The target is an archaeal cytidylate kinase. The antibody Fv described here is modelled against a mostly helical site, where methionines and aromatic side chains lie among charged residues and short loops.

Target sequence: MIITVSGMIGSGKSTLGKGIAKRFNIDYISIGDVMRRMAEEMNMTLNQFSEYAETHPEIDKKIDHLQKKRIKKAKNCVVDGRLSAYFATNPDLRIWLNAPLKVRAKRVASRDNISVKEAIDRIIERERSERKRYKSIYNIDLDDLSIYDLVINTGIFDVDATINIASNAIENLNRN

Starting Fv: VH: DVQLQESGPSLVKPSQTLSLTCSVTGDSKRFGFWSWIRKFPGNRLEYMGYVFFGDFIYYNPSLKSRISITRDTSKNQYYLDLNSVTTEDTATYYCANGIVQYWGQGTLVTVSA VL: DIVLTQSPATLSVTPGNSVSLSCRASQSISKFLHWYQQKSHESPRLLIKFVSELQSGIPSRFSGSGSGTDFTLSINSVETEDFGMYFCQQLKKSPYTFGGGTKLEIK

Backbone model:
């Protein structure tokens, strides 16, 4: 069982991914955590790391390679990552999380103890960098949601509701 | 908090291989981004290369095929081998974390007959 | 390779005065520039990351500015402990080259 969870910054990806992993007793793999670790070792913020990666395509390719290896080793997992839907081999379900910018900015502001205005600026800059990089490196349009099996608006559904919706979708895949 | 210590010979003869070890303490993580830098007499710094995630390696083209950077994750150690040294390879050698956030103490290596 | 040119090569200053050190890149490096200080018989230490971000533990009399190709390290009211070598490094493109350095010395 391989489930991918992708989505906009501040849309609740890690919360859903952990919730699914716990409910189905499968591994949780966070590509965001890999990126945060790399940025920390380079003494960069995530925004600086994103801009750095724009001229170092080997960074994104290495992350992709690590993702594929971890999925193969785990066999049963939820993968939380922006490009996981593209790079996971034959996932059973591809989930995208969406929410309005203001909702996402409030979540980021609360999480990081910053103003909502600053959270908006950080989200816009990170998403701009990611769109540019993934289009340039992989010819992937992040705004094209056609590959996803399930899109959930977490501006309407809270954490428990989102986990329940996703879990029900997963249970219907394994129906006997 | 990361601490770095270089070790190896202080004197190497021309045409031999210069081999240095960097020992790292305070880093419990498997994601390693480790660099080697050298400082020549006259204060010129040269970025030699790095190892990143153990498998992603970069070497400065100026060192051509003479350089090798490897690691032993079980010992938390990183190694520099520089083949076929000449007196022009006399320098203080530093290991460093990242592209460079933390520097080791440095070790002077003299290449002399 | 991106060449970084530091000027002047040597800067003599009386303690208490302010100075500026220049680093110029052969092509745009955006804000991917670090400044290092190296005192005699010490390892280099990171002063400023990404042009203007002061590294933890570095006195506020140090500051940095610039973007693109022209960068400046400023020291407001130089102290005797500030004398030594100063290097810039670009992080935009491998190899991550260094400038030739500026020696800050007592006048």
């Amino acid at each position: 069982m391989i489930i991918t969870v992708s989505g906009m910054i501040g849309s609740g990806k890690s919360t859903l991914g952990k919730g699914i992993a716990k409910r189905f007793n499968i591994d949780y793999i966070s590509i965001g955590d890999v990126m945060r670790r790399m940025a920390e070792e380079m003494n960069m913020t995530l925004n600086q790391f994103s801009e750095y990666a724009e001229t170092h395509p080997e960074i994104d390719k290495k992350i992709d390679h690590l993702q594929k290896k971890r999925i193969k080793k785990a066999k049963n997992c939820v993968v939380d990552g922006r490009l996981s839907a593209y790079f996971a081999t034959n996932p059973d379900l591809r989930i995208w999380l969406n929410a309005p910018l203001k909702v996402r900015a409030k979540r980021v502001a609360s999480r990081d103890n910053i103003s909502v205005k600053e959270a908006i600026d950080r989200i816009i800059e990170r998403e701009r960098s990611e769109r540019k990089r993934y289009k340039s490196i992989y010819n992937i349009d992040l705004d094209d949601l056609s590959i996803y099996d399930l899109v959930i608006n977490t501006g309407i559904f809270d954490v428990d509701a989102t986990i329940n919706i996703a879990s029900n979708a997963i249970e219907n895949l394994n129906r006997n | 908090d990361v601490q770095l210590q270089e070790s190896g010979p202080s004197l190497v003869k021309p045409s031999q291989t210069l081999s240095l070890t960097c020992s790292v303490t305070g880093d419990s993580k498997r994601f390693g981004f480790w660099s080697w830098i050298r400082k020549f007499p006259g204060n010129r710094l040269e970025y030699m290369g790095y190892v990143f995630f153990g498998d992603f390696i970069y070497y400065n083209p100026s060192l051509k095929s003479r350089i090798s950077i490897t690691r032993d994750t079980s010992k938390n150690q990183y190694y520099l081998d520089l083949n076929s040294v000449t007196t022009e390879d006399t320098a203080t050698y530093y290991c460093a974390n990242g592209i460079v956030q933390y520097w080791g103490q440095g070790t002077l290596v003299t290449v002399s007959a | 390779d991106i060449v970084l040119t530091q000027s002047p090569a040597t800067l003599s200053v009386t303690p208490g005065n302010s100075v500026s050190l220049s680093c110029r890149a052969s092509q745009s490096i955006s804000k991917f520039l670090h400044w290092y200080q190296q005192k005699s018989h010490e390892s280099p230490r990171l002063l400023i990351k990404f042009v203007s971000e002061l590294q933890s533990g570095i006195p506020s009399r140090f500051s940095g500015s610039g973007s693109g190709t022209d960068f400046t390290l400023s020291i407001n009211s130089v102290e005797t402990e500030d004398f030594g070598m100063y290097f810039c490094q670009q992080l935009k493109k491998s190899p991550y080259t260094f400038g030739g350095g500026t020696k800050l010395e007592i006048k």

All structures and outcomes come from computation, with mutations judged by interface scores and not by experiment. Numbering is sequential along each chain. Antibody residues are labelled heavy or light, and all others belong to the target. Each step modifies the baseline, the best design so far.

Step 1, light Phe50Lys in CDR-L2, underperforms the starting design in silico by a wide margin. The phenylalanine rests against target Met44 and Gln48, whereas the variant cannot be placed reliably. A flexible, charged side chain is probably a poor substitute for a ring beside methionine.

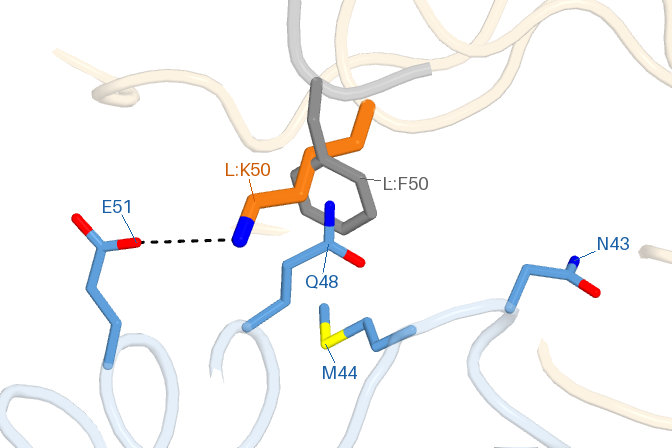
Light Phe50Lys is shown near target Asn43, Met44, Gln48 and Glu51, with the old side chain gray, the new one orange and target residues blue. Throughout, dashed lines are the polar contacts of just the one model drawn; the text follows the consensus of the predictions, so the two can differ.

Step 2 combines heavy Asn97Leu in CDR-H3 with light Gln55Asn in CDR-L2 and is inferior by the score. In the baseline, heavy Asn97 only grazes target Glu41, while light Gln55 hydrogen-bonds to target Asn43. The shorter amide may fail to reach that partner, but the variant's pose is uncertain and neither mutation is tested alone.

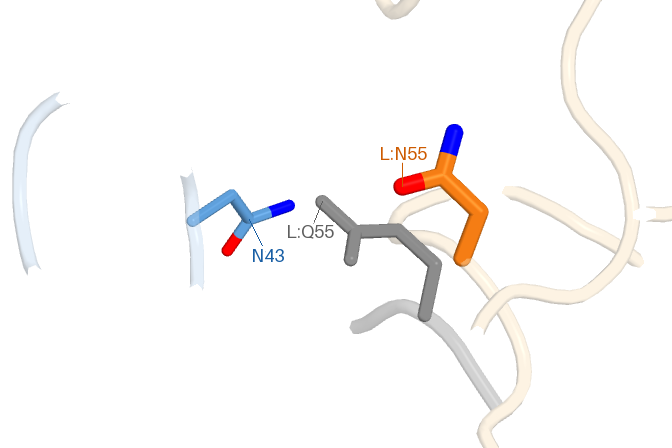
Light Gln55Asn is shown beside target Asn43.

In step 3, light Phe32His in CDR-L1 underperforms in silico. The original ring lies against target Glu51 and Tyr52. No dependable pose emerges for the variant, although histidine, being smaller and more polar, plausibly covers this surface less well.

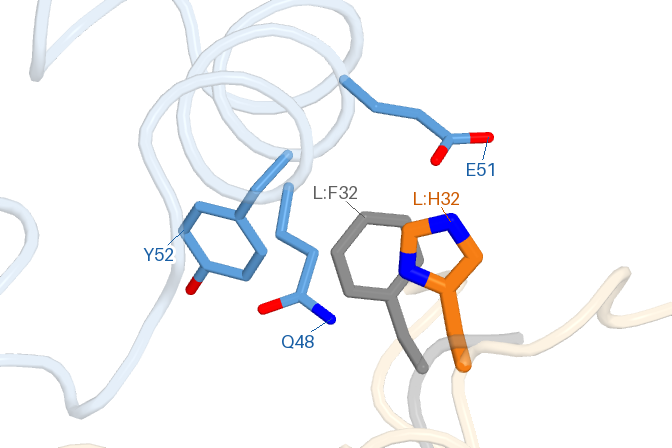
Light Phe32His is shown with target Gln48, Glu51 and Tyr52.

Step 4, heavy Lys29Ile in CDR-H1 with heavy Phe52Ala in CDR-H2, is far inferior by the score. The lysine has no persistent target contact, whereas the phenylalanine packs against target Met38. Loss of that hydrophobic contact is the likelier cause, though the mutations are not separated and the new geometry is unresolved.

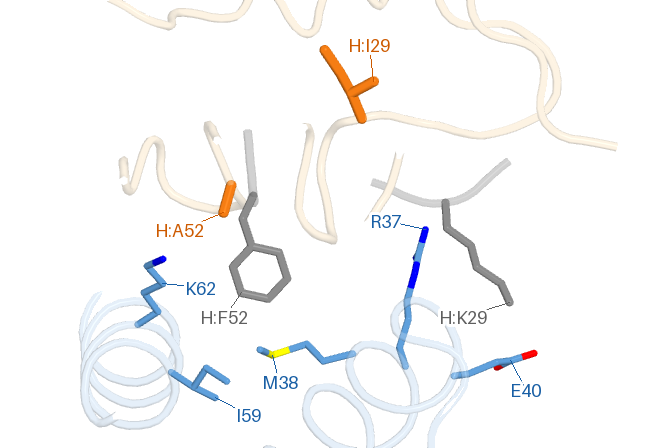
Heavy Phe52Ala and Lys29Ile appear with target Arg37, Met38, Glu40, Ile59 and Lys62.

Step 5 introduces heavy Asn97Asp, light Phe32Lys and light Leu91Tyr, and underperforms in silico. It removes the ring lying on target Glu51 and Tyr52, adds an acid near target Glu41, and enlarges a CDR-L3 residue that only brushes target Tyr52 and His56. Lost packing or charge repulsion could contribute, but without a reliable pose the cause remains open.

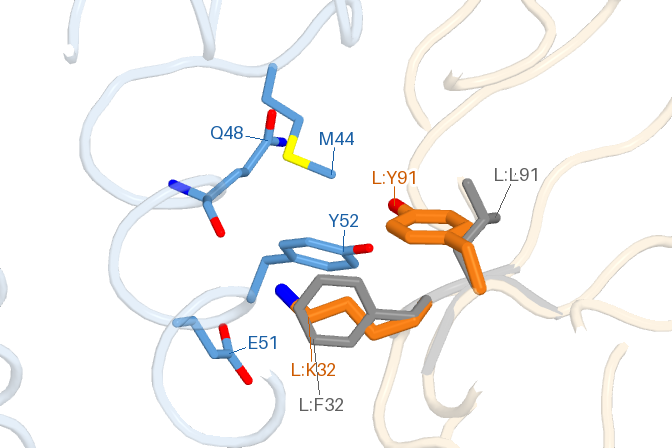
Light Phe32Lys and Leu91Tyr are overlaid on the earlier design's pose, near target Met44, Gln48, Glu51 and Tyr52.

Step 6, heavy Gly32Lys with heavy Phe33Ala in CDR-H1, outperforms the baseline in silico. The lysine packs against target Glu41, which the glycine scarcely reached. The alanine gives up the ring's contact with target Met42, but keeps the backbone hydrogen bond to Glu41 and also packs against it.

Nearby, heavy Phe52 picks up Met42 and heavy Phe53 gains target Val34 and Arg37, while heavy Phe31 loses Arg37 and heavy Gln101 loses its packing on Asn43. Reshaping CDR-H1 may let the CDR-H2 rings settle more fully onto the helix. Both mutations are carried forward.

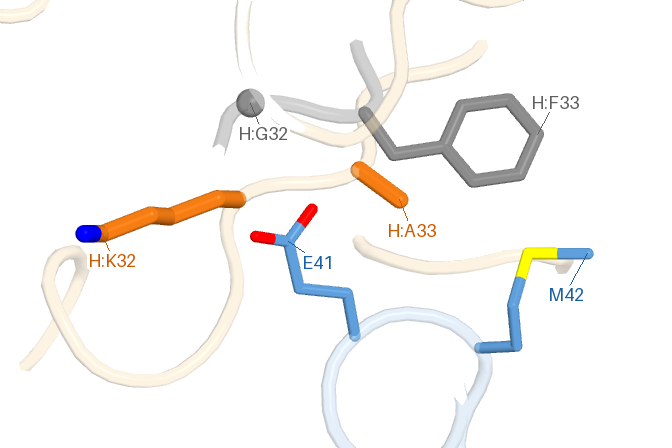
Heavy Phe33Ala and Gly32Lys are shown with target Glu41 and Met42.

In step 7, heavy Phe53Ala is markedly inferior by the score. The baseline ring spans target Val34, Arg37, Met38 and Glu41, and the residue's backbone hydrogen-bonds to Glu41. The variant has no trustworthy pose, presumably because a methyl group cannot replace such broad packing.

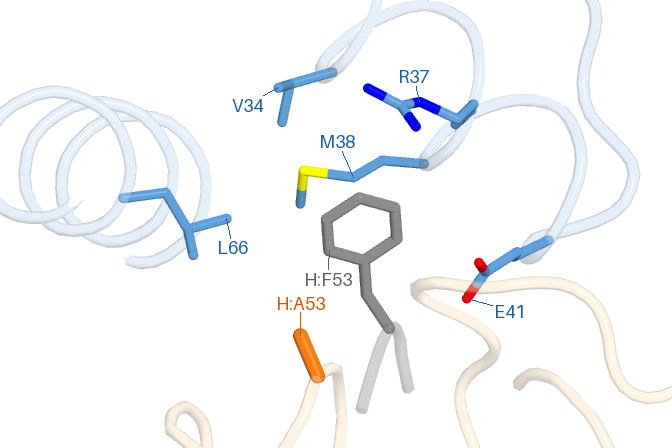
Heavy Phe53Ala is shown among target Val34, Arg37, Met38, Glu41 and Leu66.

Step 8, light Ser94Gly in CDR-L3, performs on a par with the baseline in silico. Either residue only skims target His56, suggesting that the hydroxyl contributes little. Heavy Gln101 regains its packing on target Asn43 without evident benefit, and the serine is retained.

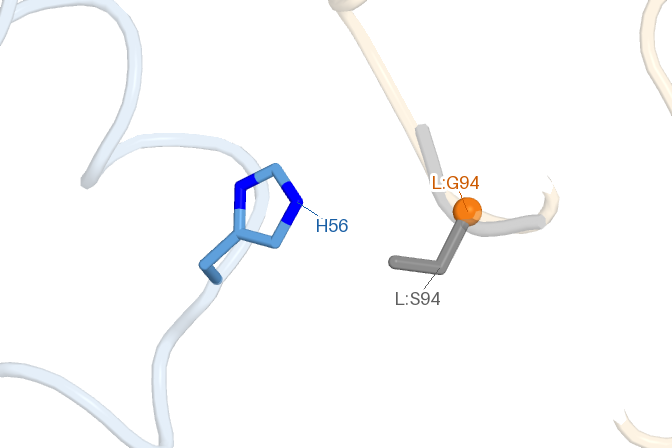
Light Ser94Gly is shown beside target His56.

Step 9 combines heavy Lys32Asn, Phe53Val and Asp55Trp and underperforms severely in silico. It replaces the lysine lying on target Glu41, the ring covering the helix around target Met38, and the aspartate that forms a salt bridge with target Lys62. The new contacts cannot be assigned with confidence. Step 7 suggests that losing the ring could suffice, although the other mutations may add to the cost.

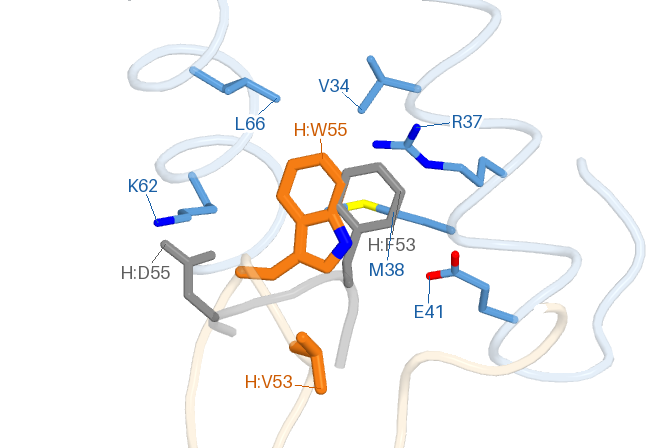
Heavy Asp55Trp and Phe53Val appear with target Val34, Arg37, Met38, Glu41 and Lys62.

Step 10, comprising heavy Phe31Gly, heavy Phe56Leu and light Lys92Arg, is superior by the score. In CDR-L3, the lysine packs against target Thr55 and bonds to it through the backbone. Arginine keeps that hydrogen bond, adds another to the backbone of target Glu51, and forms salt bridges with Glu51 and Glu54. Its broad guanidinium group appears to suit this acidic pair, despite the like charge of target Lys132 nearby.

Heavy Gly31 lightly touches target Glu41, replacing a ring with no steady contact. Heavy Leu56 preserves packing on target Glu58 and Lys62 but not Ile59, and heavy Lys32 and Ala33 stop packing against Glu41. The arginine offers the most visible explanation, but its effect is not isolated. All three mutations enter the baseline.

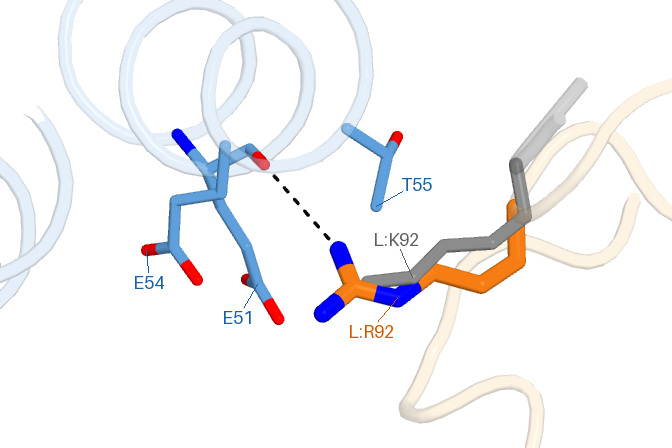
Light Lys92Arg is shown with target Glu51, Glu54 and Thr55.

In step 11, light Phe50Asn with light Glu53Ser is far inferior by the score. The ring covers target Met44 and Gln48, and the glutamate hydrogen-bonds to Gln48. The variant's placement is uncertain, but the shorter polar residues probably forfeit these contacts, consistent with the cost of removing the same ring in step 1.

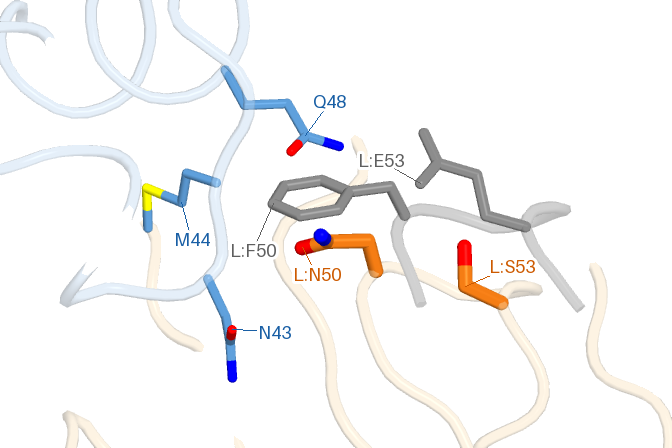
Light Phe50Asn and Glu53Ser appear with target Asn43, Met44 and Gln48.

Step 12, light Leu91Phe, outperforms the baseline in silico and is carried forward. Where leucine hardly reaches target Met44 and Tyr52, phenylalanine packs against both, apparently filling spare hydrophobic space. Heavy Gly31 gains a backbone hydrogen bond to target Asn43, and heavy Lys32 gains packing and a main-chain bond with target Glu41. Light Lys49 loses its bond to the Asn43 backbone, and light Tyr96 its packing on Tyr52. The tyrosine tried here in step 5 came with other mutations, so that result need not count against a ring.

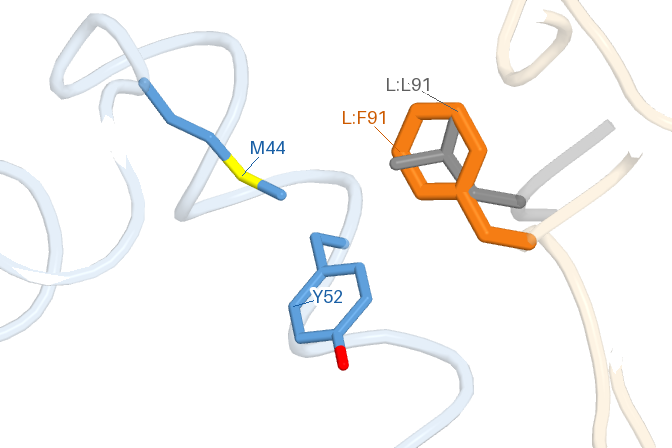
Light Leu91Phe is shown with target Met44 and Tyr52.

Step 13 pairs heavy Gly54Ala in CDR-H2 with heavy Ile99Asn in CDR-H3 and is inferior by the score. The alanine makes a backbone hydrogen bond to target Lys62, where glycine had no lasting contact, and heavy Leu56 gains target Ile59. Asparagine still lies against target Met42, but an amide probably suits methionine less well than isoleucine does. Heavy Gly31 also loses its bond to Asn43, and heavy Lys32 and Ala33 lose theirs to the Glu41 main chain, although Ala33 bonds to that residue in another way.

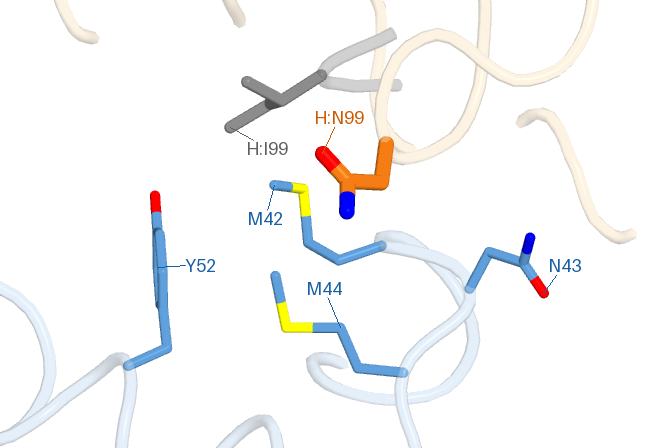
Heavy Ile99Asn is shown among target Met42, Asn43, Met44 and Tyr52.

In step 14, heavy Phe53Asp with light Phe91Trp greatly underperforms in silico. The aspartate leaves the ring's patch on target Val34, Arg37, Met38 and Glu41 for packing and a salt bridge with target Lys62. Tryptophan keeps target Tyr52 but loses Met44. The CDR-H1 backbone bonds to Glu41 and Asn43 disappear, and new bonds to Asn43 from heavy Gly98 and light Lys49 apparently do not compensate. The tryptophan's own share is unknown.

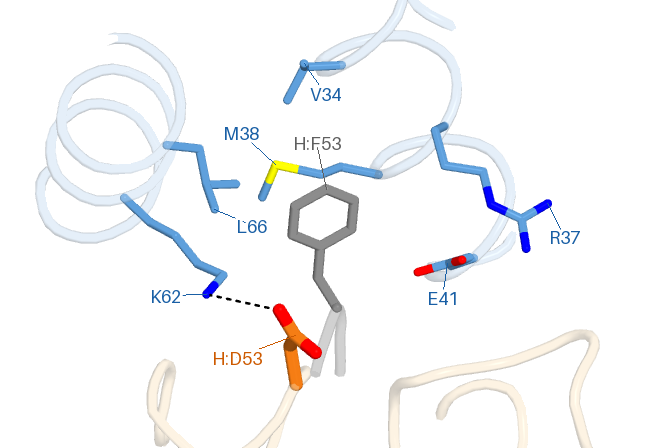
Heavy Phe53Asp is shown with target Val34, Arg37, Met38, Glu41 and Lys62.

Step 15, heavy Phe53Asp with light Ser30Ile in CDR-L1, is much inferior by the score. The aspartate again turns to target Lys62, and the same CDR-H1 bonds are lost. Isoleucine merely grazes target Glu51, to which serine had hydrogen-bonded. Together with steps 7 and 14, this suggests that a salt bridge cannot replace the ring's packing.

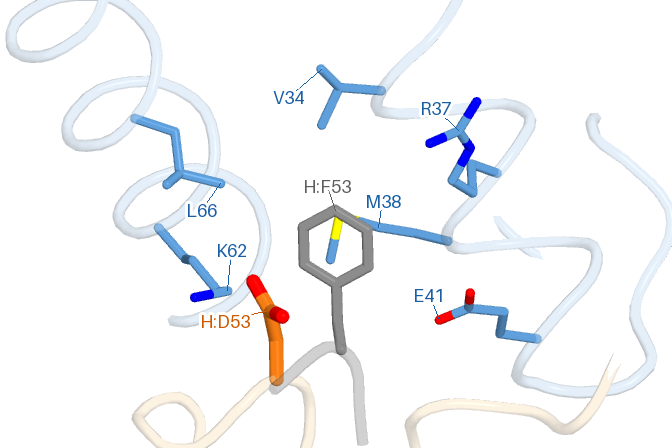
Heavy Phe53Asp appears near target Val34, Arg37, Met38, Glu41, Lys62 and Leu66.

The best design overall is that of step 12, carrying heavy Phe31Gly, Gly32Lys, Phe33Ala and Phe56Leu with light Leu91Phe and Lys92Arg. It far outperforms the starting Fv in silico, and its interface is predicted with moderate confidence.

Final Fv: VH: DVQLQESGPSLVKPSQTLSLTCSVTGDSKRGKAWSWIRKFPGNRLEYMGYVFFGDLIYYNPSLKSRISITRDTSKNQYYLDLNSVTTEDTATYYCANGIVQYWGQGTLVTVSA VL: DIVLTQSPATLSVTPGNSVSLSCRASQSISKFLHWYQQKSHESPRLLIKFVSELQSGIPSRFSGSGSGTDFTLSINSVETEDFGMYFCQQFRKSPYTFGGGTKLEIK

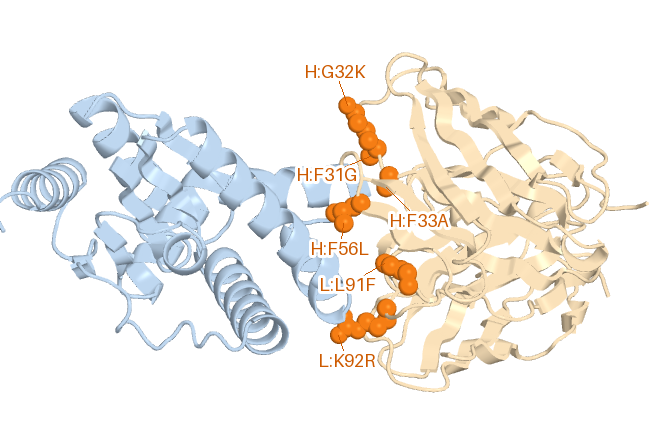
The whole final complex is shown with the target pale blue, the antibody pale orange and side chains that differ from the start as orange spheres.

For this target, the predictions favor hydrophobic, mainly aromatic side chains over the methionine-rich surface. Heavy Phe53 covers the helix from target Val34 to Glu41, heavy Phe52 meets Met38, Met42 and Phe49, and heavy Ile99 lies on Met42. Light Phe50 and Phe91 share target Met44, while light Phe32 and Phe91 share Tyr52.

Around this core, the favored design matches polar partners: light Arg92 with target Glu51 and Glu54, heavy Asp55 with Lys62, light Ser30 with Glu51, and light Glu53 with Gln48. CDR-H1 engages Glu41 and Asn43 largely through its backbone, with small residues flanking heavy Lys32 in place of rings. The predictions disfavor shrinking the core side chains or making them polar or charged, most clearly at heavy Phe53 and light Phe50, and a new salt bridge does not appear to repay lost core packing.